# Reading a minibinder interface, one swap at a time

The surface covered by this binder combined an exposed tryptophan on a helix rich in lysine and arginine, a stretch of strand, and a patch of mixed hydrophobic and polar residues. It belongs to a polymerase nucleotidyl transferase domain-containing protein from Vecturithrix granuli. All structures and binding effects here were predicted by computation, and none was measured.

Target sequence: MPDTLTILRELKQLLQAHFPGDIQDVVLFGSQAAGSARKDSDYDVLIVLKRDYTWKRKKALRYVCYDIGLKYDIFLDIKIISFNELHYTIQGKNPVFIQALEHGVFA

Starting binder sequence: NYEAEKEAFLRAAREENEANGGLYSAQIERLEELFALYEESGPGELPEEVYDELMNLIARFDFASDFADAVIDSMEEQRRRAAQ

Modelled complex:
Amino acid sequence: MPDTLTILRELKQLLQAHFPGDIQDVVLFGSQAAGSARKDSDYDVLIVLKRDYTWKRKKALRYVCYDIGLKYDIFLDIKIISFNELHYTIQGKNPVFIQALEHGVFA
Amino acid sequence: NYEAEKEAFLRAAREENEANGGLYSAQIERLEELFALYEESGPGELPEEVYDELMNLIARFDFASDFADAVIDSMEEQRRRAAQ
């Protein structure tokens, strides 16, 4: 199995191919990013989009992520936020996003 | 499946809201109104704009609840079946 950063970069490339011009950041956070993961721990991934999304677009993004999960036999726990939501709405005030962006591993 | 997933989703959203001093109270109130409309009208009868408002609002709460995707999937299946 390739290392985690290689998987994360592959995910970002696949997302960019499916959603051209919309993928700003793909960030691993949580225990896998901190090096404290137990065997079979989930991979916590934040996807920051350049534009706002609909529920349908969010679902499409998740299906692309599922393909990577199947390929490498890992469980990706995906959080998705737009740039506008992150910086200008109450959704972005949640500490999970601040912690992921400050301490996460960027693809 | 829908009922249990919806209740788990709303419970998680309310818990997150309380943990954040009520920051999301207006959005949760709107969610509850829209769920009531969905259940009263039935999955095939809710106008698409209202259905999309509900689905978009659920999707915005996935940071607070792992059940958001499950609810969306259950509702989409209910609506698909109602269209047959």
């Amino acid at each position: 199995m390739p290392d985690t950063l290689t998987i994360l970069r592959e995910l970002k490339q696949l997302l960019q191919a499916h959603f051209p011009g919309d993928i700003q950041d793909v960030v691993l956070f949580g225990s896998q990013a901190a090096g404290s993961a137990r065997k079979d721990s989930d991979y916590d991934v934040l996807i920051v989009l350049k534009r706002d999304y609909t529920w349908k677009r969010k679902k499409a993004l998740r299906y692309v992520c599922y393909d990577i999960g199947l390929k490498y036999d890992i469980f990706l726990d995906i959080k998705i936020i737009s740039f506008n939501e992150l910086h200008y709405t109450i959704q972005g005030k949640n500490p999970v996003f601040i912690q992921a962006l400050e301490h996460g591993v960027f693809a | 499946n829908y009922e249990a997933e919806k209740e788990a989703f709303l419970r998680a959203a309310r818990e997150e809201n309380e943990a954040n001093g009520g920051l999301y109270s207006a959005q949760i109130e709107r969610l509850e109104e829209l769920f009531a409309l969905y259940e009263e009208s039935g999955p095939g009868e809710l106008p698409e704009e209202v259905y999309d408002e509900l689905m978009n609002l659920i999707a915005r709460f996935d940071f607070a609840s792992d059940f958001a995707d499950a609810v969306i999937d259950s509702m989409e299946e209910q609506r698909r079946r109602a269209a047959q």

In the starting model of this 84-residue helical minibinder, helices 3 and 4 met target Trp55 and its basic neighbors Lys58, Lys59 and Arg62. Helices 1 and 2, along with the loop before helix 4, covered the target patch from Ile90 to Phe97. Each variant was made from, and compared with, the best design so far, called the working design. Swaps always refer to the binder.

## 1. E48Q and F63L

Together, E48Q and F63L were predicted to be neutral, and the working design stayed as it was. Glu48 had only grazed target Lys56, and glutamine made no steady contact. In the loop, Phe63 had rested against target Gln91, Asn94 and Phe97, whereas the smaller leucine just brushed Lys79 and Asn94. The aromatic packing therefore looked dispensable.

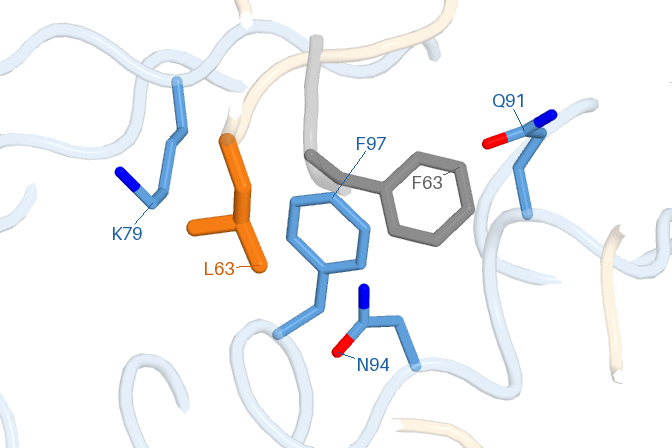
F63L is shown with target Lys79, Gln91, Asn94 and Phe97, with the old side chain gray, the new one orange and target residues blue. Throughout, dashed lines are the polar contacts of just the one model drawn; a bond that most other predictions lack is treated as absent in the text.

## 2. D52W

D52W was far inferior by the score. Asp52, on helix 3, had hydrogen-bonded to target Trp55. The new tryptophan lay instead against target Ile90, Gln91, Lys93, Asn94 and Pro95, with the binder in a different pose. Replacing a small hydrogen-bond acceptor with a large ring probably removed an anchor for the original orientation.

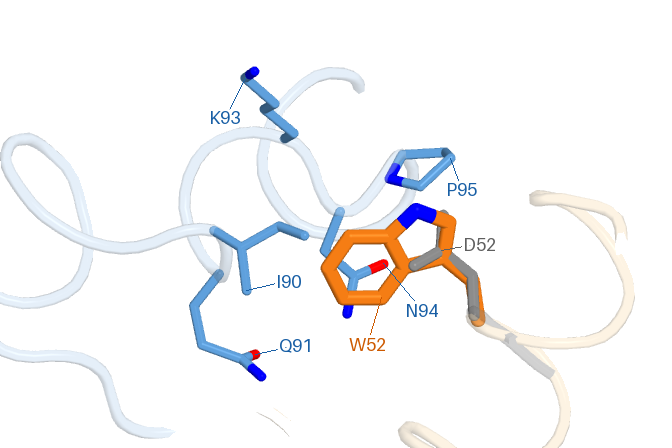
D52W is shown with target Ile90, Gln91 and Lys93 to Pro95, the old binder laid onto the new pose.

## 3. I72F and E76M

The predicted effect of I72F with E76M was strongly negative. Both original helix 4 residues had packed against target Trp55, and Glu76 had also formed a salt bridge with target Lys59. Phenylalanine scarcely reached Trp55, while uncharged methionine only skimmed Lys59. Contacts with target Ile90, Gln91 and Arg62 faded too, suggesting a wider disturbance that either swap could have caused.

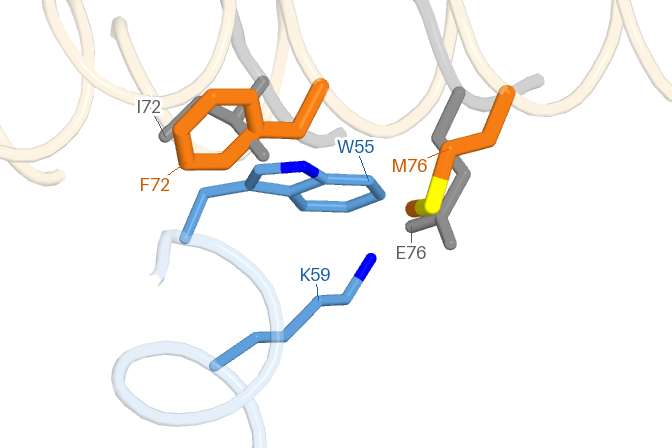
I72F and E76M are shown with target Trp55 and Lys59.

## 4. N1Q and A59M

With N1Q and A59M, the binder was less likely to bind, by the model. Position 1 made no steady target contact in either form. Ala59, on helix 3, had sat against target Trp55 and hydrogen-bonded through its backbone to target Lys58. Methionine kept both interactions and added packing on target Lys58 and Lys59. The contacts did not explain the decline, though crowding was one possibility.

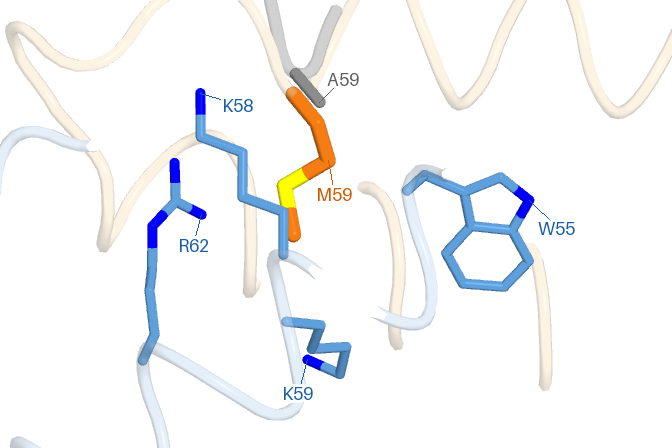
A59M is shown with target Trp55, Lys58, Lys59 and Arg62.

## 5. Y51E and D62N

Y51E with D62N was about level by the score and was not kept. Glutamate lost the faint contact of Tyr51 with target Trp55. In the loop, Asp62 had formed salt bridges with target Lys58 and Arg62. Asparagine instead hydrogen-bonded to target Lys58 and the Ile80 backbone, and packed against Lys79 and Phe97. These interactions may have offset the missing charge.

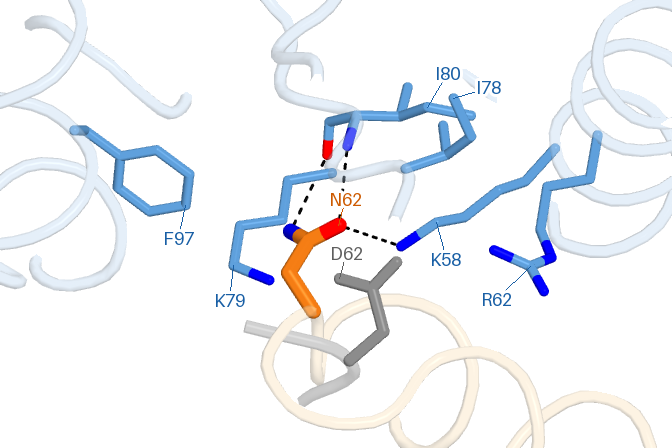
D62N is shown with target Lys58, Arg62, Ile78 to Ile80 and Phe97.

## 6. A59R

A59R was predicted to be severely deleterious. Alanine had fitted closely against target Trp55 and Lys58, but with arginine the model could not place the binder reliably. A long, positive side chain was probably both too large for this site and ill suited to the target's basic helix.

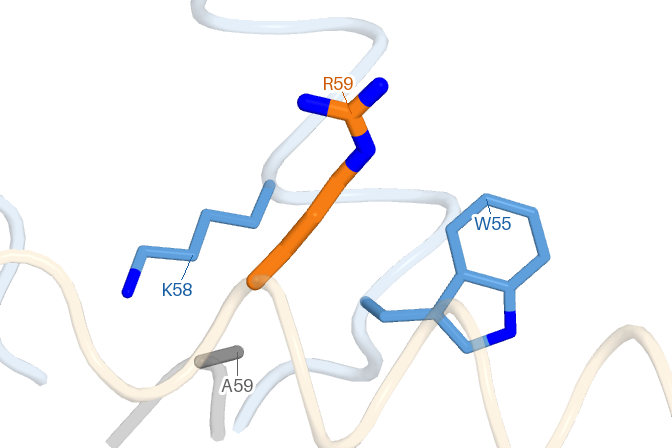
A59R is shown with target Trp55 and Lys58.

## 7. A59K and D69Y

The pair A59K and D69Y was much less likely to bind, by the model. No trustworthy arrangement of the complex emerged. Lysine brought length and positive charge to the site Ala59 had held beside target Trp55 and Lys58. Tyrosine removed the charge behind the salt bridge from Asp69, on helix 4, to target Arg62. Either could have been responsible.

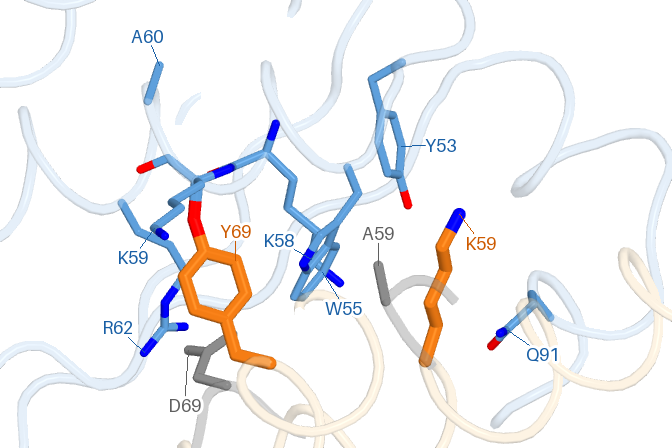
A59K and D69Y are shown with target Tyr53, Trp55, Lys58 to Ala60, Arg62 and Gln91.

## 8. Q27E and R60E

Q27E and R60E had a large negative predicted effect. On helix 2, Gln27 had hydrogen-bonded to target Gln91, whereas glutamate packed against target Ile90. On helix 3, Arg60 had lightly touched target Tyr53, Glu85 and Gln91, and its replacement put a negative charge near Glu85. Repulsion there and the missing hydrogen bond were both plausible costs.

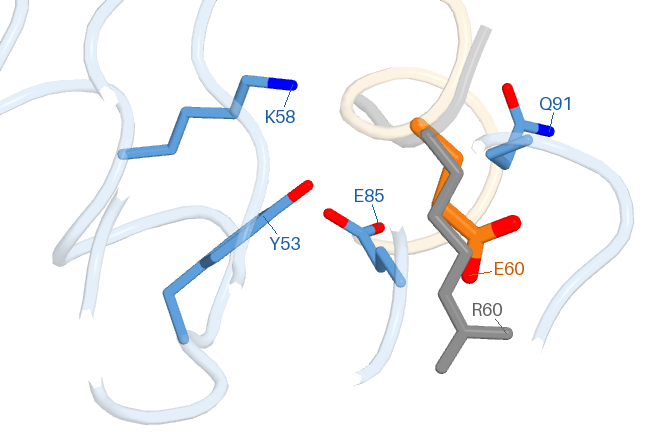
R60E is shown with target Tyr53, Lys58, Glu85 and Gln91.

## 9. F63E and I72R

Combining F63E with I72R gave a far inferior variant by the score. Phe63 had covered target Gln91, Asn94 and Phe97, and Ile72 had leaned on target Trp55. With both hydrophobic side chains replaced by charged ones, the binder's position became uncertain. Burying charge is costly, which may explain the result, but neither swap was tested alone.

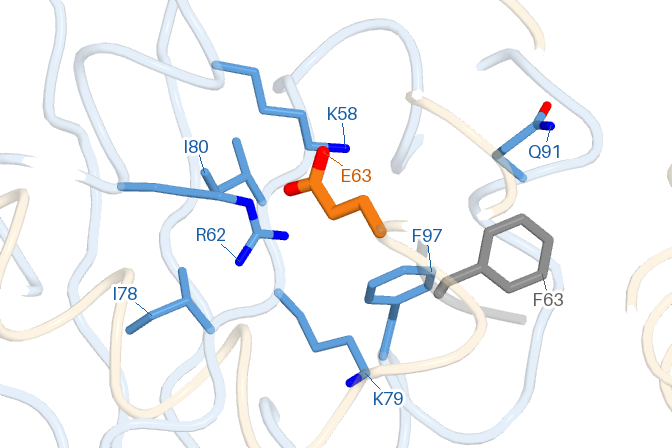
F63E is shown with target Lys58, Arg62, Ile78 to Ile80, Gln91 and Phe97, the variant laid onto the earlier design's pose.

## 10. N56W

N56W made binding far less likely, by the model. Asn56, on helix 3, had hydrogen-bonded to the backbone of target Trp55. Tryptophan lost that bond and made only glancing contact with target Tyr53, Thr54, Trp55 and Glu85. Tyr24 and Phe63 also lost packing, so the ring probably disturbed the fit beyond its own site.

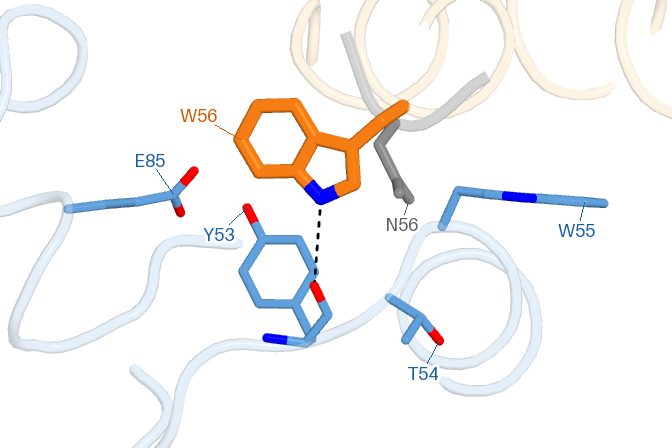
N56W is shown with target Tyr53, Thr54, Trp55 and Glu85.

## 11. D62S and E76K

D62S with E76K was predicted to be deleterious. Serine exchanged the salt bridges of Asp62 for a hydrogen bond to the target's Ile80 backbone and packing on Phe97, while neighboring Phe63 lost its packing. Lys76 still lay against target Trp55, but now presented a like charge to target Lys59. That repulsion was a reasonable suspect, although the swaps were not separated.

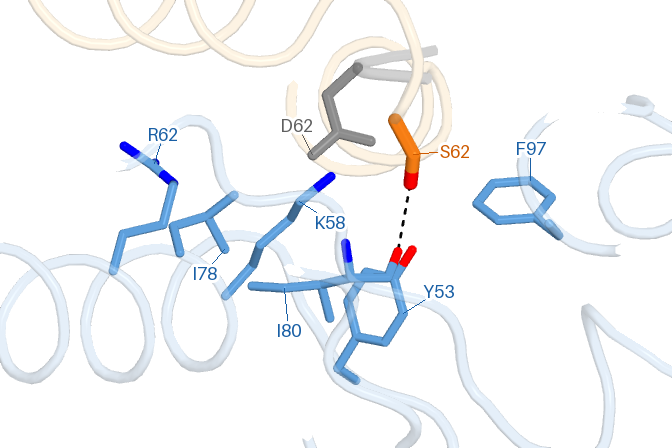
D62S is shown with target Tyr53, Lys58, Arg62, Ile78, Ile80 and Phe97.

## 12. D52F and A59S

By the score, D52F with A59S was markedly inferior. The binder changed pose, and Phe52 settled against target Ile90, Lys93, Asn94 and Pro95, giving up aspartate's hydrogen bond to Trp55. Ser59 left the Trp55 site and only grazed target Lys79. The resemblance to D52W suggested that an aromatic ring at position 52 contributed to the shift.

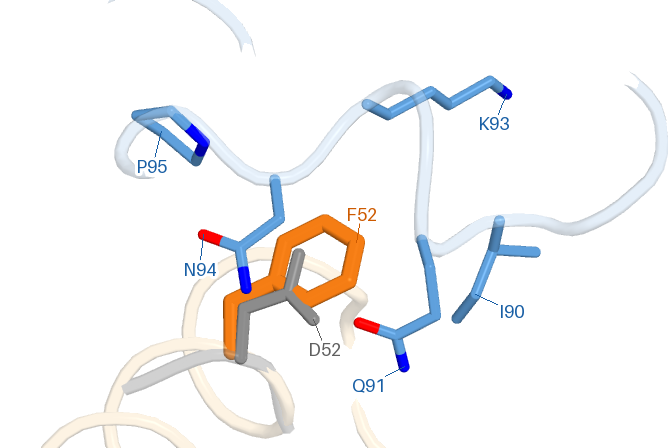
D52F is shown with target Ile90, Gln91 and Lys93 to Pro95, the old binder laid onto the new pose.

## 13. L23K and F63Y

For L23K with F63Y, the predicted effect was negative. Leu23, on helix 2, had packed against target Ile90 and Lys93, but lysine kept only Ile90, perhaps avoiding the like charge. Tyr63 retained packing on target Gln91 and Phe97, lost Asn94, and gained hydrogen bonds to Tyr53 and Glu85. These bonds did not yield a net gain, and neither swap could be singled out.

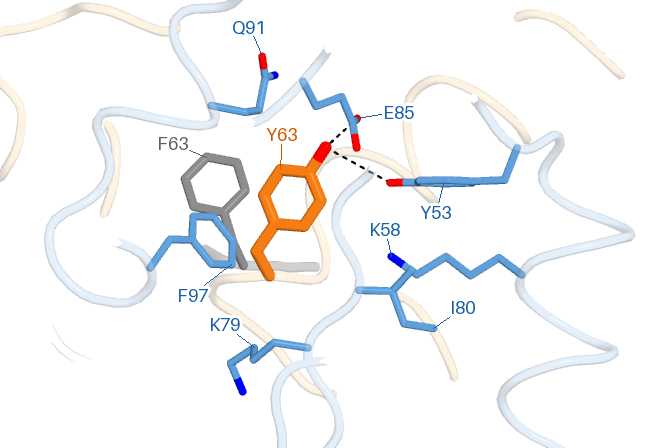
F63Y is shown with target Tyr53, Lys58, Lys79, Ile80, Glu85, Gln91 and Phe97.

## 14. Y51F and D62S

Y51F with D62S was superior by the score and became the working design. Phe51, like tyrosine, only brushed target Trp55. Ser62 gave up aspartate's salt bridges for light contact with target Lys58, Lys79, Ile80 and Phe97, and binder Arg60 gained packing on target Glu85. The contacts did not clearly explain the gain. Still, serine's presence here suggested that E76K had been the liability in variant 11.

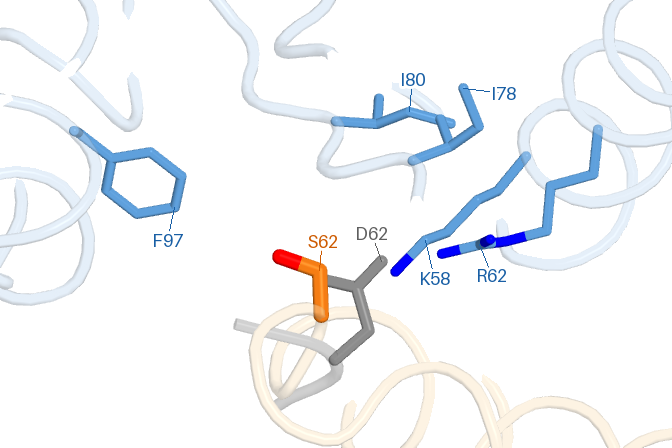
D62S is shown with target Lys58, Arg62, Ile78, Ile80 and Phe97.

## 15. N20L

N20L was predicted to be beneficial and was carried forward. Asn20, on helix 1, had barely reached target Asn94 and Pro95, whereas leucine packed against Pro95. A nonpolar side chain probably suited the proline ring better than an amide did. The gain came even though Glu16 and Phe63 lost their contacts with target Asn94.

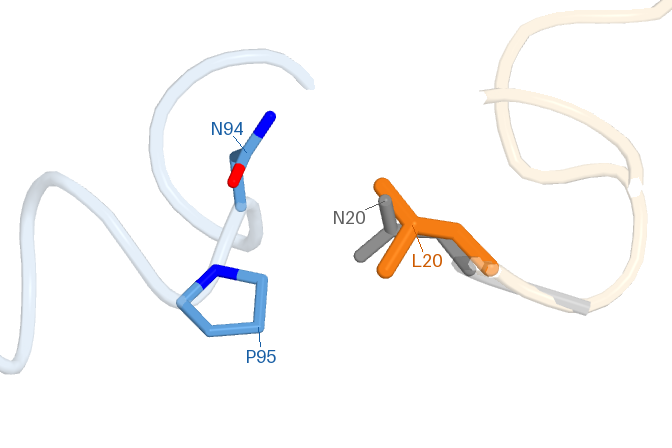
N20L is shown with target Asn94 and Pro95.

## 16. A26E and I72V

A26E and I72V left the predicted likelihood of binding about the same and were not adopted. Position 26, on helix 2, had no steady target contact before or after. Valine still packed against target Trp55, suggesting that a slightly smaller branched side chain could do isoleucine's job.

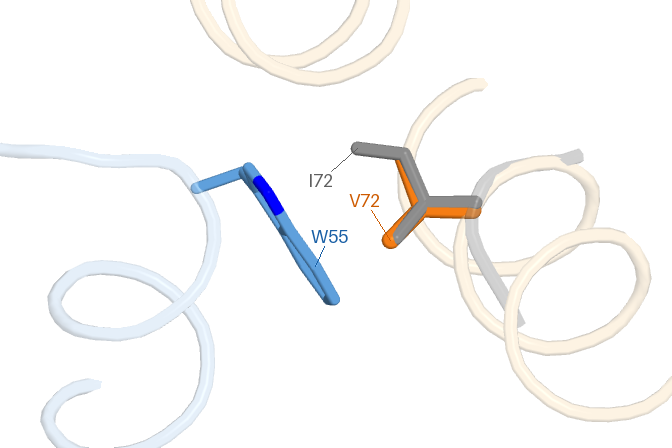
I72V is shown with target Trp55.

## 17. S41I and I72V

The predicted effect of S41I with I72V was neutral, so the working design was unchanged. Neither residue at position 41, on helix 2, engaged the target, and valine again preserved the Trp55 contact. Elsewhere, Glu16 regained its hydrogen bond to target Asn94, while Ser62 lost one that it made to the target's Ile80 backbone in the working design.

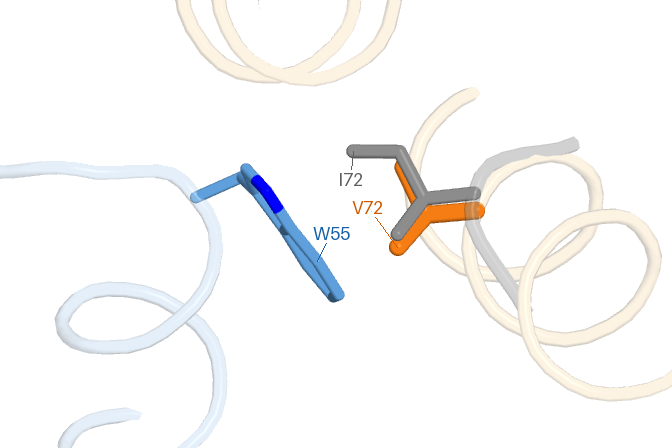
I72V is shown with target Trp55.

## 18. A13L and Q78E

A13L with Q78E was more likely to bind, by the model, and both swaps joined the working design. Neither position, on helices 1 and 4 respectively, made steady target contact before or after. However, Glu16 hydrogen-bonded to target Asn94, Leu20 packed against it, and Ser65 hydrogen-bonded to the target's Ile78 backbone. The effect was presumably indirect, perhaps through the binder's own packing or charge.

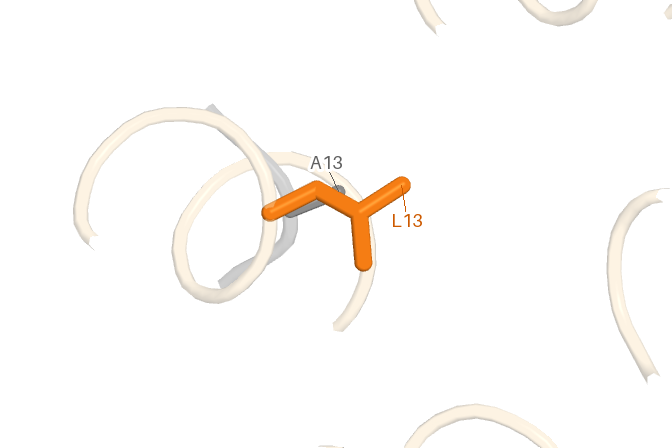
A13L is shown, with no target residue close enough to be drawn.

## 19. L23M and D69Y

L23M with D69Y was predicted to be strongly deleterious and was discarded. Methionine retained leucine's packing on target Ile90 and Lys93. Tyrosine still lay against target Arg62 but could not form aspartate's salt bridge. Ser62 also lost its contacts with target Lys79 and Ile80, and Leu20 left Asn94. The missing salt bridge was the likelier cause, though D69Y was never tested alone.

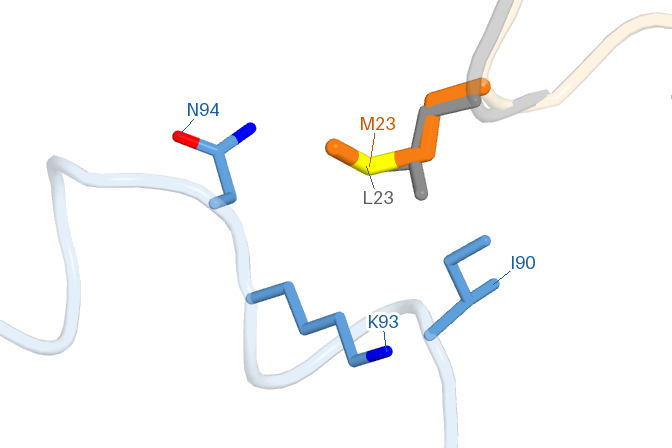
L23M is shown with target Ile90, Lys93 and Asn94.

## The final design

The best design was variant 18, carrying A13L, N20L, Y51F, D62S and Q78E. It was far superior to the start by the score, and its interface was predicted with confidence.

Final binder sequence: NYEAEKEAFLRALREENEALGGLYSAQIERLEELFALYEESGPGELPEEVFDELMNLIARFSFASDFADAVIDSMEEERRRAAQ

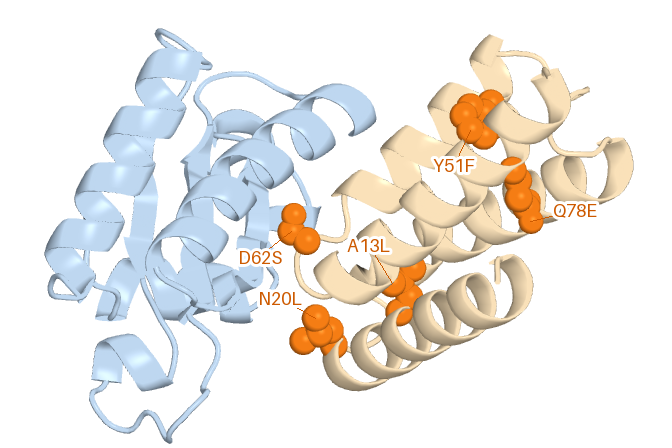
The whole final complex is shown with the target pale blue, the binder pale orange and side chains that differ from the start as orange spheres.

## What the predictions favored for this target

Around target Trp55, the predictions favored a close fit: small Ala59, hydrophobic Met55, isoleucine or valine at binder position 72, and compact hydrogen-bonding partners in Asp52 and Asn56. Along the same target helix, they favored acidic side chains, with binder Asp69 and Asp73 finally pairing with target Arg62, and Glu76 with target Lys59.

At the target's strand, small polar Ser62 and Ser65 bonded to the backbones of Ile80 and Ile78. On the neighboring patch, nonpolar Leu20 suited target Pro95, Leu23 and Tyr24 covered target Ile90, and Glu16 and Tyr24 hydrogen-bonded to target Asn94.

The predictions disfavored aromatic rings at binder positions 52 and 56, and long or positive side chains at 59. Evidence from paired swaps also argued against removing the negative charge at 69 or 76, placing an acid near target Glu85, or charging positions 63 and 72 together.